# Reading a nanobody interface on an acyl carrier protein

The target is an acyl carrier protein from Streptomyces, and the sequence used here may be a single domain of it.

Target sequence: MAVFDPSALLALPHDVSVLRALDVGVRAQILESRLCRTLGRALGVPPAHRIPADRPLRVLGVDSLLALHLKQQLERALRVRTVAHDQLREATLAQLAALLAEEVARPQEAAAAGVAGR

The site lies toward the C-terminal end of this sequence, across helices and their adjoining loops, and mixes hydrophobic, polar and charged side chains. The binder is a nanobody, a single antibody domain with three variable loops called CDR1, CDR2 and CDR3.

Starting nanobody: EVQLQASGGGLVQAGGSLRLSCAASGRTIDIYNMAWFRQAPGKEREFVTAILAFGGKTSYTDSVKGRFTISRDNAKNTVYLEMNSLKPEDTAVYYCATGLGLDDDEYFTESDFQYWGQGTQVTVSS

The predicted pose of the binder on its target:
Amino acid sequence: MAVFDPSALLALPHDVSVLRALDVGVRAQILESRLCRTLGRALGVPPAHRIPADRPLRVLGVDSLLALHLKQQLERALRVRTVAHDQLREATLAQLAALLAEEVARPQEAAAAGVAGR
Amino acid sequence: EVQLQASGGGLVQAGGSLRLSCAASGRTIDIYNMAWFRQAPGKEREFVTAILAFGGKTSYTDSVKGRFTISRDNAKNTVYLEMNSLKPEDTAVYYCATGLGLDDDEYFTESDFQYWGQGTQVTVSS
Repeated sequence: MAVFDPSALLALPHDVSVLRALDVGVRAQILESRLCRTLGRALGVPPAHRIPADRPLRVLGVDSLLALHLKQQLERALRVRTVAHDQLREATLAQLAALLAEEVARPQEAAAAGVAGR
Repeated sequence: EVQLQASGGGLVQAGGSLRLSCAASGRTIDIYNMAWFRQAPGKEREFVTAILAFGGKTSYTDSVKGRFTISRDNAKNTVYLEMNSLKPEDTAVYYCATGLGLDDDEYFTESDFQYWGQGTQVTVSS
């Protein structure tokens, strides 16, 4: 039904370095807010309701295909590698935001070393 | 930034039990994979067990399967290793470690973990 729309994540600063300059807690809050809005839209949640950030994504209705799509778009938008899509389904939105906030700050050693990793 | 404090080691007779604790500070561990490694005298440090950040999936090296149990308590920011049926070959310094798991949900190596505790000695006598 709903196609995951990454445009809300793309509304973040395009330069990942801006996110890296923020305190990790602030970075996580920004990412959580964007993810709640984006996933709520994708899942058809009415605008007056907020997706609970303390429930696993699988309980919110994120199946394996949507989780794979989410993983791919987050990795592209934030220029990170993150956990497998089945692990994403077990995380809450708050946990996912915190994880991404940490991953954005990690050095991109694989890319700098020429290792082909996506 | 993440500090890990391992404790609970000691001297125990073969067949006995010990419970190790690894208390974390600086960050909450709810998004980190947690692991125990051990290093016996004269040997390289080896993987013992890990618990993934999400879903509670665990893995164990073959020599400890059925005898050791890893668990985590995110509310206490602590990871535990319950060791039963201990053998002299389990004698080692046990280190807890934490890291962000990217695509790896099988065996882990030392390079998968960014923060390490100082270790706690476990000695199993005959």

All structures and binding effects described here are predicted by computer, and none is measured in a laboratory. Residues are numbered sequentially along each chain, without an antibody numbering scheme.

In the starting model, CDR1 places R27 in a salt bridge with target E102 and I31 against target Q95, A98 and L99. F54 in CDR2 rests on target E90, A91, Q95 and L99. In CDR3, L100 touches target L99 and R106, while L102 leans on target R81 and forms a main-chain hydrogen bond with target A84.

Each variant is made from the current lead, the best design so far, and compared with it.

## 1. I31W

What happens when the binder's I31, in CDR1, becomes a bulky tryptophan?

Prediction: The modelled interface deteriorates sharply. Isoleucine fits against target Q95, A98 and L99, but with tryptophan the nanobody can no longer be placed reliably on the target. Both residues are hydrophobic, so a likely explanation is that the rigid double ring is too large for this spot. The starting design remains the current lead.

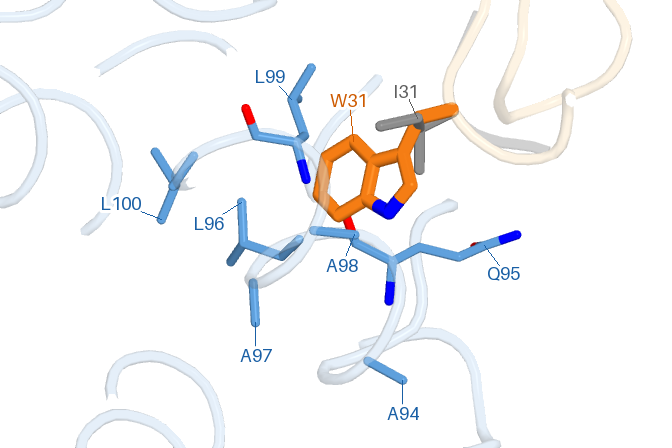
I31W is laid onto the earlier design's pose, with the old side chain in gray, the new one in orange, and target residues including Q95, A98 and L99 in blue. In every panel, a dashed line is a polar contact in that particular model; the text follows the consensus of the predictions, so the two can differ.

## 2. D30S

Does it matter if the neighbouring CDR1 residue, D30, becomes a small, neutral serine?

Prediction: The variant comes out about level. Aspartate only grazes target Q95, whereas serine forms a backbone hydrogen bond to it. Elsewhere, binder L102 loses contact with target R81. The gain and loss may cancel, or both may be minor. The substitution is not kept.

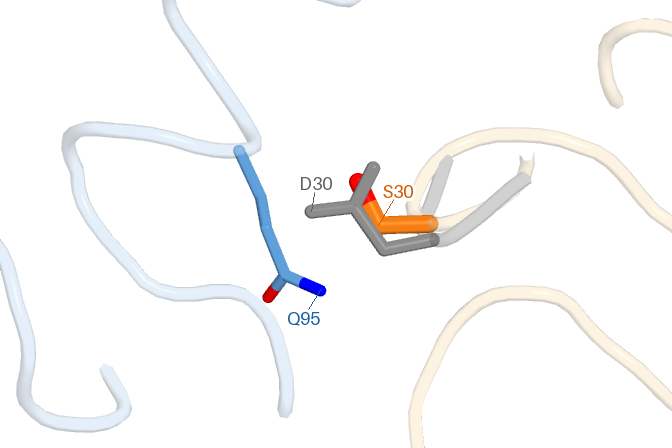
D30S is shown beside target Q95.

## 3. L100R

How does the design fare with a positively charged arginine in place of L100 in CDR3?

Prediction: The modelled interface improves. Leucine lies against target L99 and R106. Arginine gives up the L99 contact, lies along target E103 and R106, and forms a salt bridge with E103. Binder D30 also gains a backbone hydrogen bond to target Q95.

The new charge pair appears to outweigh any repulsion from the target's nearby R106. L100R is carried forward in the current lead.

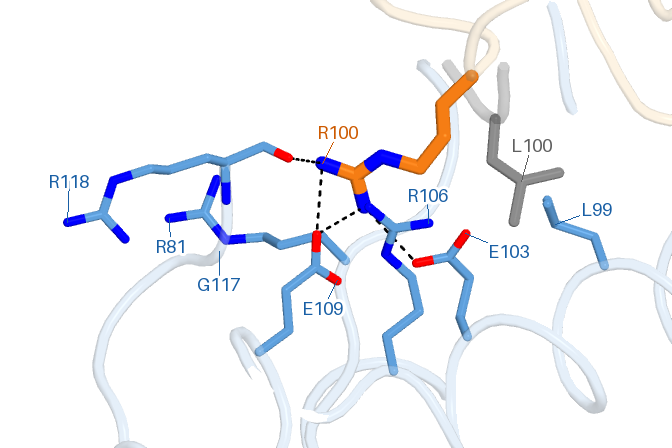
L100R is shown with target residues including L99, E103 and R106.

## 4. G55L

What comes of giving G55, in CDR2, a leucine side chain?

Prediction: The modelled interface is about as good as before. Glycine scarcely reaches target E90, while leucine settles against it and the nanobody shifts. Binder T28 gains hydrogen bonds to target E102, but binder R27 loses its salt bridge there and approaches the positive target R106. Binder D30 loses its bond to target Q95, and binder L52 leaves target Q87.

The result looks like an even exchange of contacts, and G55 stays.

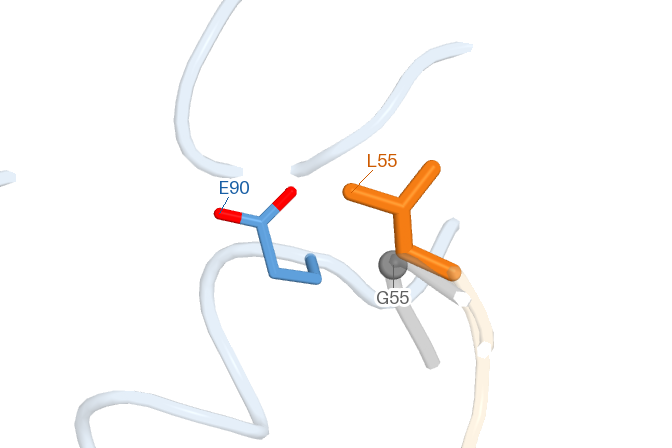
G55L is shown next to target E90.

## 5. F54T

What if F54 in CDR2 becomes threonine, which is smaller and more polar?

Prediction: This variant falls far behind. The phenylalanine ring spreads across target V83, E90, A91, Q95 and L99, and with threonine no dependable binding position emerges. A short side chain probably cannot cover this patch, where even the polar residues offer nonpolar carbon atoms to rest on. The current lead keeps F54.

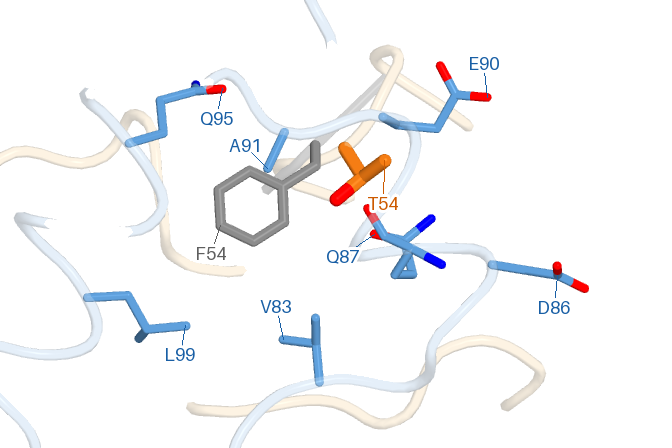
F54T is laid onto the earlier design's pose, near target V83, E90, A91, Q95 and L99.

## 6. F54W

And what if the same CDR2 position takes a larger aromatic residue, tryptophan?

Prediction: F54W comes out behind. Tryptophan touches the same target residues as phenylalanine and also reaches Q87. Binder Y115 gains a hydrogen bond to target R106, while binder D30 loses its backbone bond to target Q95.

These contacts do not clearly explain the decline. The larger ring may fit the patch less comfortably even as it touches more of it. The substitution is set aside.

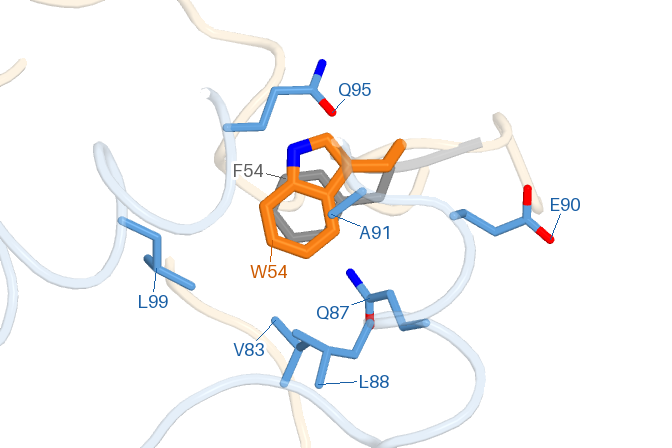
F54W is shown among target V83, Q87, E90, A91, Q95 and L99.

## 7. I31D

How does the interface respond to a negatively charged aspartate in place of I31 in CDR1?

Prediction: It deteriorates severely in the model. Isoleucine's contacts with target Q95, A98 and L99 give way to a complex with no trustworthy arrangement. Taking a charged group out of water is costly, and the alanine and leucine side chains offer it no partner, which may account for the result. I31 is retained.

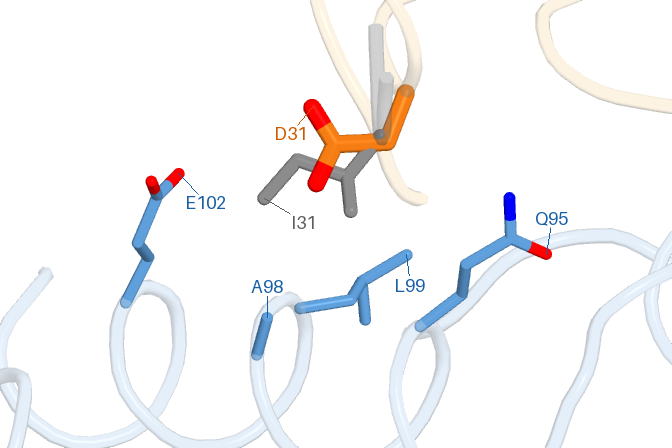
I31D is shown with target Q95, A98, L99 and E102.

## 8. I31A

Where does alanine, nonpolar but small, leave the design when it replaces the binder's I31?

Prediction: The variant comes out behind the current lead. Alanine still touches target L99 but no longer reaches Q95 or A98. The nanobody shifts, and its D30 loses the backbone hydrogen bond to target Q95.

Together with tryptophan and aspartate, this suggests that position 31 suits a hydrophobic side chain of intermediate size. Isoleucine stays.

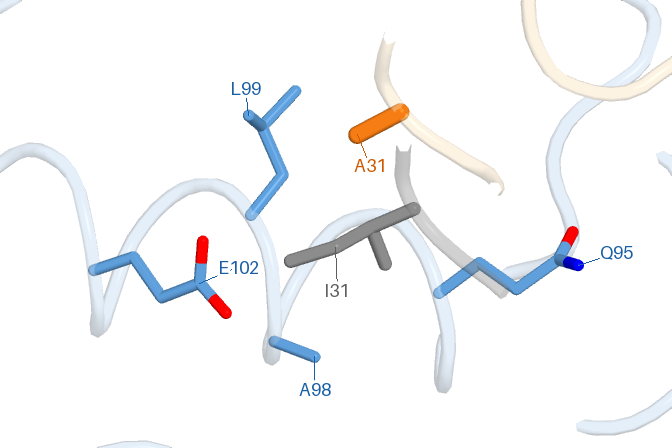
I31A is shown facing target Q95, A98, L99 and E102.

## 9. F54Q

What is the effect of exchanging F54 in CDR2 for a flexible, polar glutamine?

Prediction: The modelled interface deteriorates greatly. Where phenylalanine covers the patch around target V83, A91 and L99, glutamine leaves the nanobody's placement uncertain. It is longer than threonine, so extra reach alone seems insufficient. A flat, nonpolar ring of phenylalanine's size appears to suit this surface, and F54 remains.

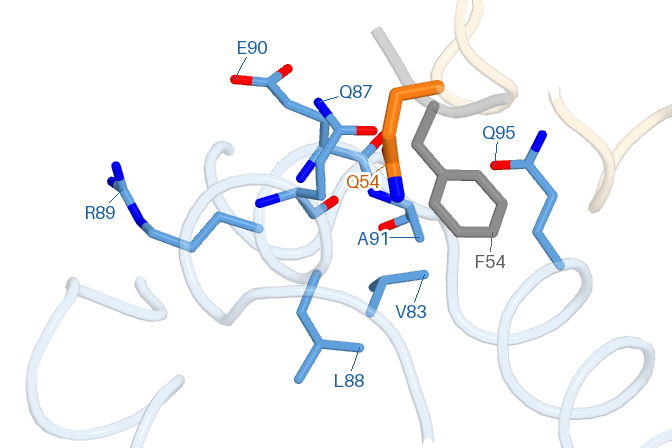
F54Q is laid onto the earlier design's pose, near target V83, Q87, E90, A91 and Q95.

## 10. R100Y

What happens when tyrosine replaces the arginine now at position 100 in CDR3?

Prediction: R100Y comes out far behind. Arginine lies along target E103 and R106 and pairs its charge with E103, whereas the tyrosine variant yields no convincing complex. The missing salt bridge is unlikely to be the whole reason, since the starting leucine also lacks it. The stiff, broad ring may fit poorly as well. The current lead is unchanged.

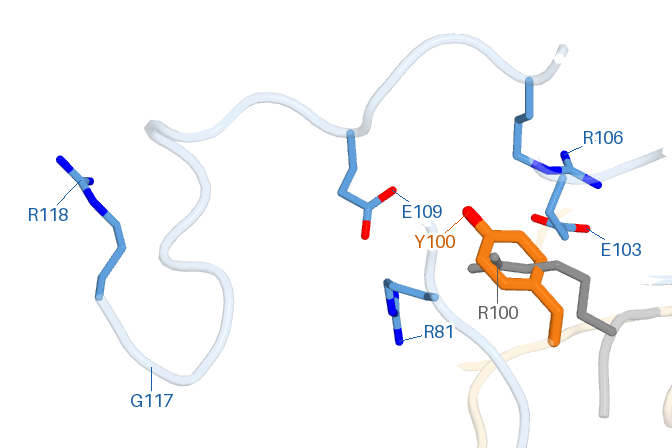
R100Y is shown with target residues including R81, E103 and R106.

## 11. Q114E

Does it make a difference if Q114 in CDR3 becomes glutamate, similar in shape but negatively charged?

Prediction: The variant comes out ahead. Glutamine has no consistent contact with the target, but glutamate forms a salt bridge with target R106. Binder D104 also gains contact with target A84.

Because target R106 lies close to binder R100, the new negative charge may also ease repulsion between those arginines. Q114E joins L100R in the current lead.

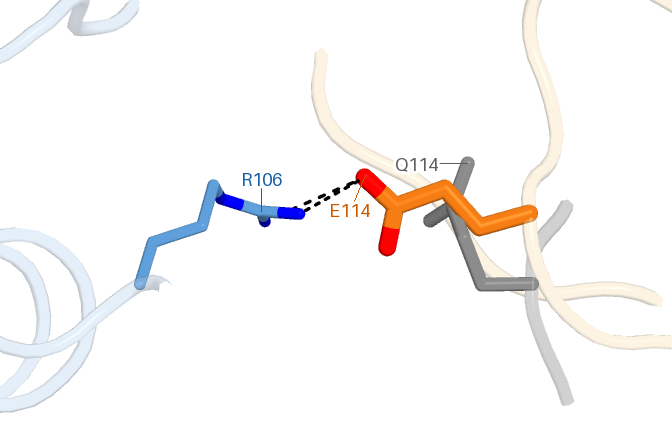
Q114E is shown beside target R106.

## 12. R100S

How does a short, polar serine perform in place of R100 in CDR3?

Prediction: The modelled interface deteriorates by a wide margin. Arginine forms a salt bridge with target E103 and rests against target R106, while serine only brushes E103. The nanobody moves, and its D104 loses contact with target A84. Serine seems to lack both the reach and the charge that arginine uses here, and it is not kept.

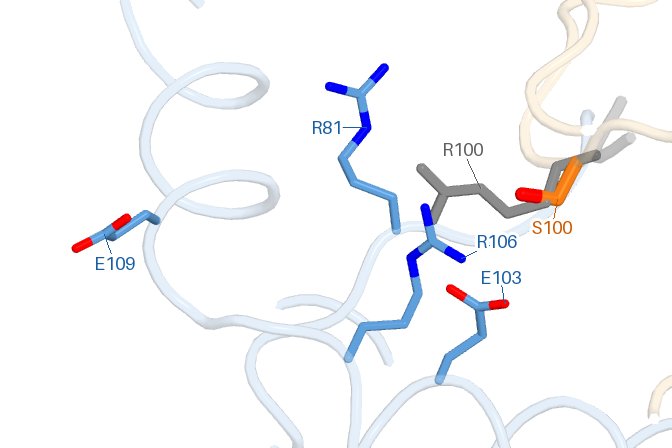
R100S is shown with target R81, E103, R106 and E109.

## 13. G101Q

What follows when G101 in CDR3 acquires a glutamine side chain?

Prediction: The modelled interface improves. Glycine's main chain is hydrogen-bonded to that of target A84. Glutamine preserves this bond and adds a hydrogen bond to target Q87. Next door, binder R100 stops resting on target R106, contacts target V83, and forms hydrogen bonds with the backbone of target R81 and T82.

The benefit could come from the new amide, the rearranged arginine or a less flexible loop. G101Q is carried forward with L100R/Q114E.

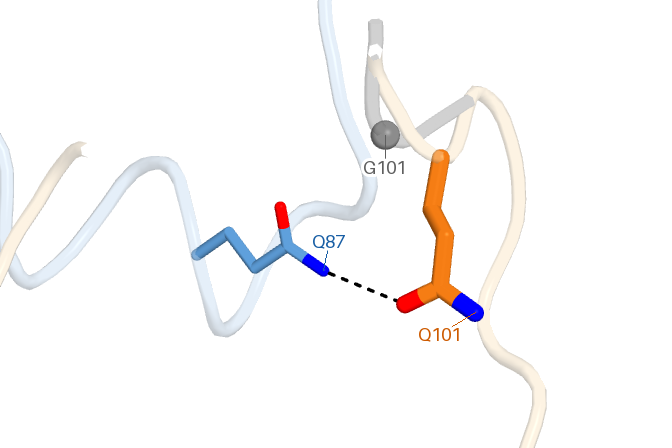
G101Q is shown next to target Q87.

## 14. R100E

What does reversing the charge at CDR3 position 100, from arginine to glutamate, do?

Prediction: This variant lands far behind the current lead. Glutamate still touches target V83, but the bonds to the backbone of target R81 and T82 are gone, and the salt bridge with target E103 becomes a meeting of negative charges. Binder L52 and Q101 lose their contacts with target Q87, and binder F54 trades target L99 for Q87.

Binder Y32 and L102 gain contacts with target E103 and T82, respectively, but repulsion and lost hydrogen bonds probably dominate. R100 stays.

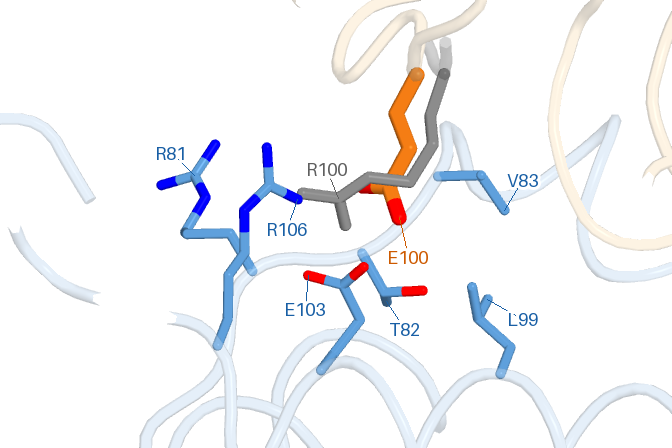
R100E is shown among target R81, T82, V83, E103 and R106.

## 15. D104Q

What if the negatively charged D104 in CDR3 becomes a longer, neutral glutamine?

Prediction: The modelled interface deteriorates sharply. Aspartate forms a hydrogen bond with target H85 while sitting near the negative target D86. Glutamine keeps the bond, adds close contact with H85 and removes the like-charge pairing, and binder D30 gains a backbone bond to target Q95.

Those changes do not explain the outcome. The cause may lie in CDR1, where Y32 loses its contact with target L99 and its hydrogen bond to target E103, and N33 loses its hydrogen bond to target Q87. D104 is retained.

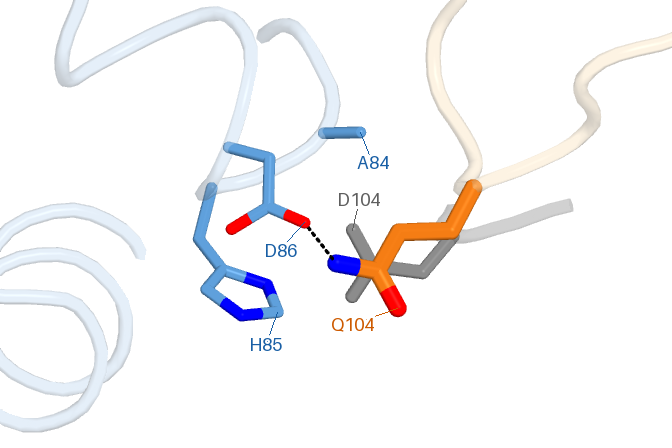
D104Q is shown with target A84, H85 and D86.

## What this target wants from a binder

The best design overall is L100R/G101Q/Q114E. It comes out far ahead of the starting nanobody in the prediction, and its interface is modelled with confidence.

Final nanobody: EVQLQASGGGLVQAGGSLRLSCAASGRTIDIYNMAWFRQAPGKEREFVTAILAFGGKTSYTDSVKGRFTISRDNAKNTVYLEMNSLKPEDTAVYYCATGRQLDDDEYFTESDFEYWGQGTQVTVSS

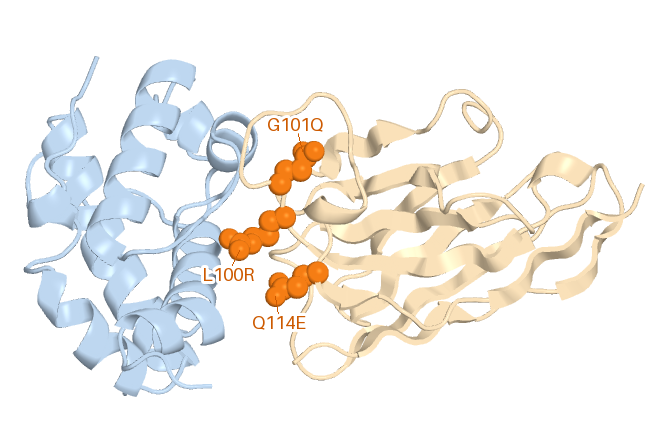
The whole final complex is shown with the target in pale blue, the binder in pale orange, and the side chains changed by L100R/G101Q/Q114E as orange spheres.

The predictions favor a closely fitted hydrophobic centre. A medium-sized nonpolar residue at binder position 31, here isoleucine, covers target A98 and L99. Phenylalanine at binder position 54 covers target E90, A91, Q95 and L99.

Around that centre, they favor complementary charges and hydrogen bonds. The binder's long, positive R100 reaches target E103 and the backbone of target R81 and T82. The amide of binder Q101 meets target Q87, and the negative binder E114 pairs with target R106. The final model also has salt bridges from binder R27 to target E102 and from binder D103 to target R81, although no variant tests them directly.

The substitutions to avoid, on these predictions, are those that shrink, enlarge or add polarity to the binder's I31 or F54, and those that put a short, aromatic or acidic residue at its position 100. Aspartate is also favored over glutamine at binder position 104 despite the nearby negative charge, so an apparent local flaw is best judged against the whole interface.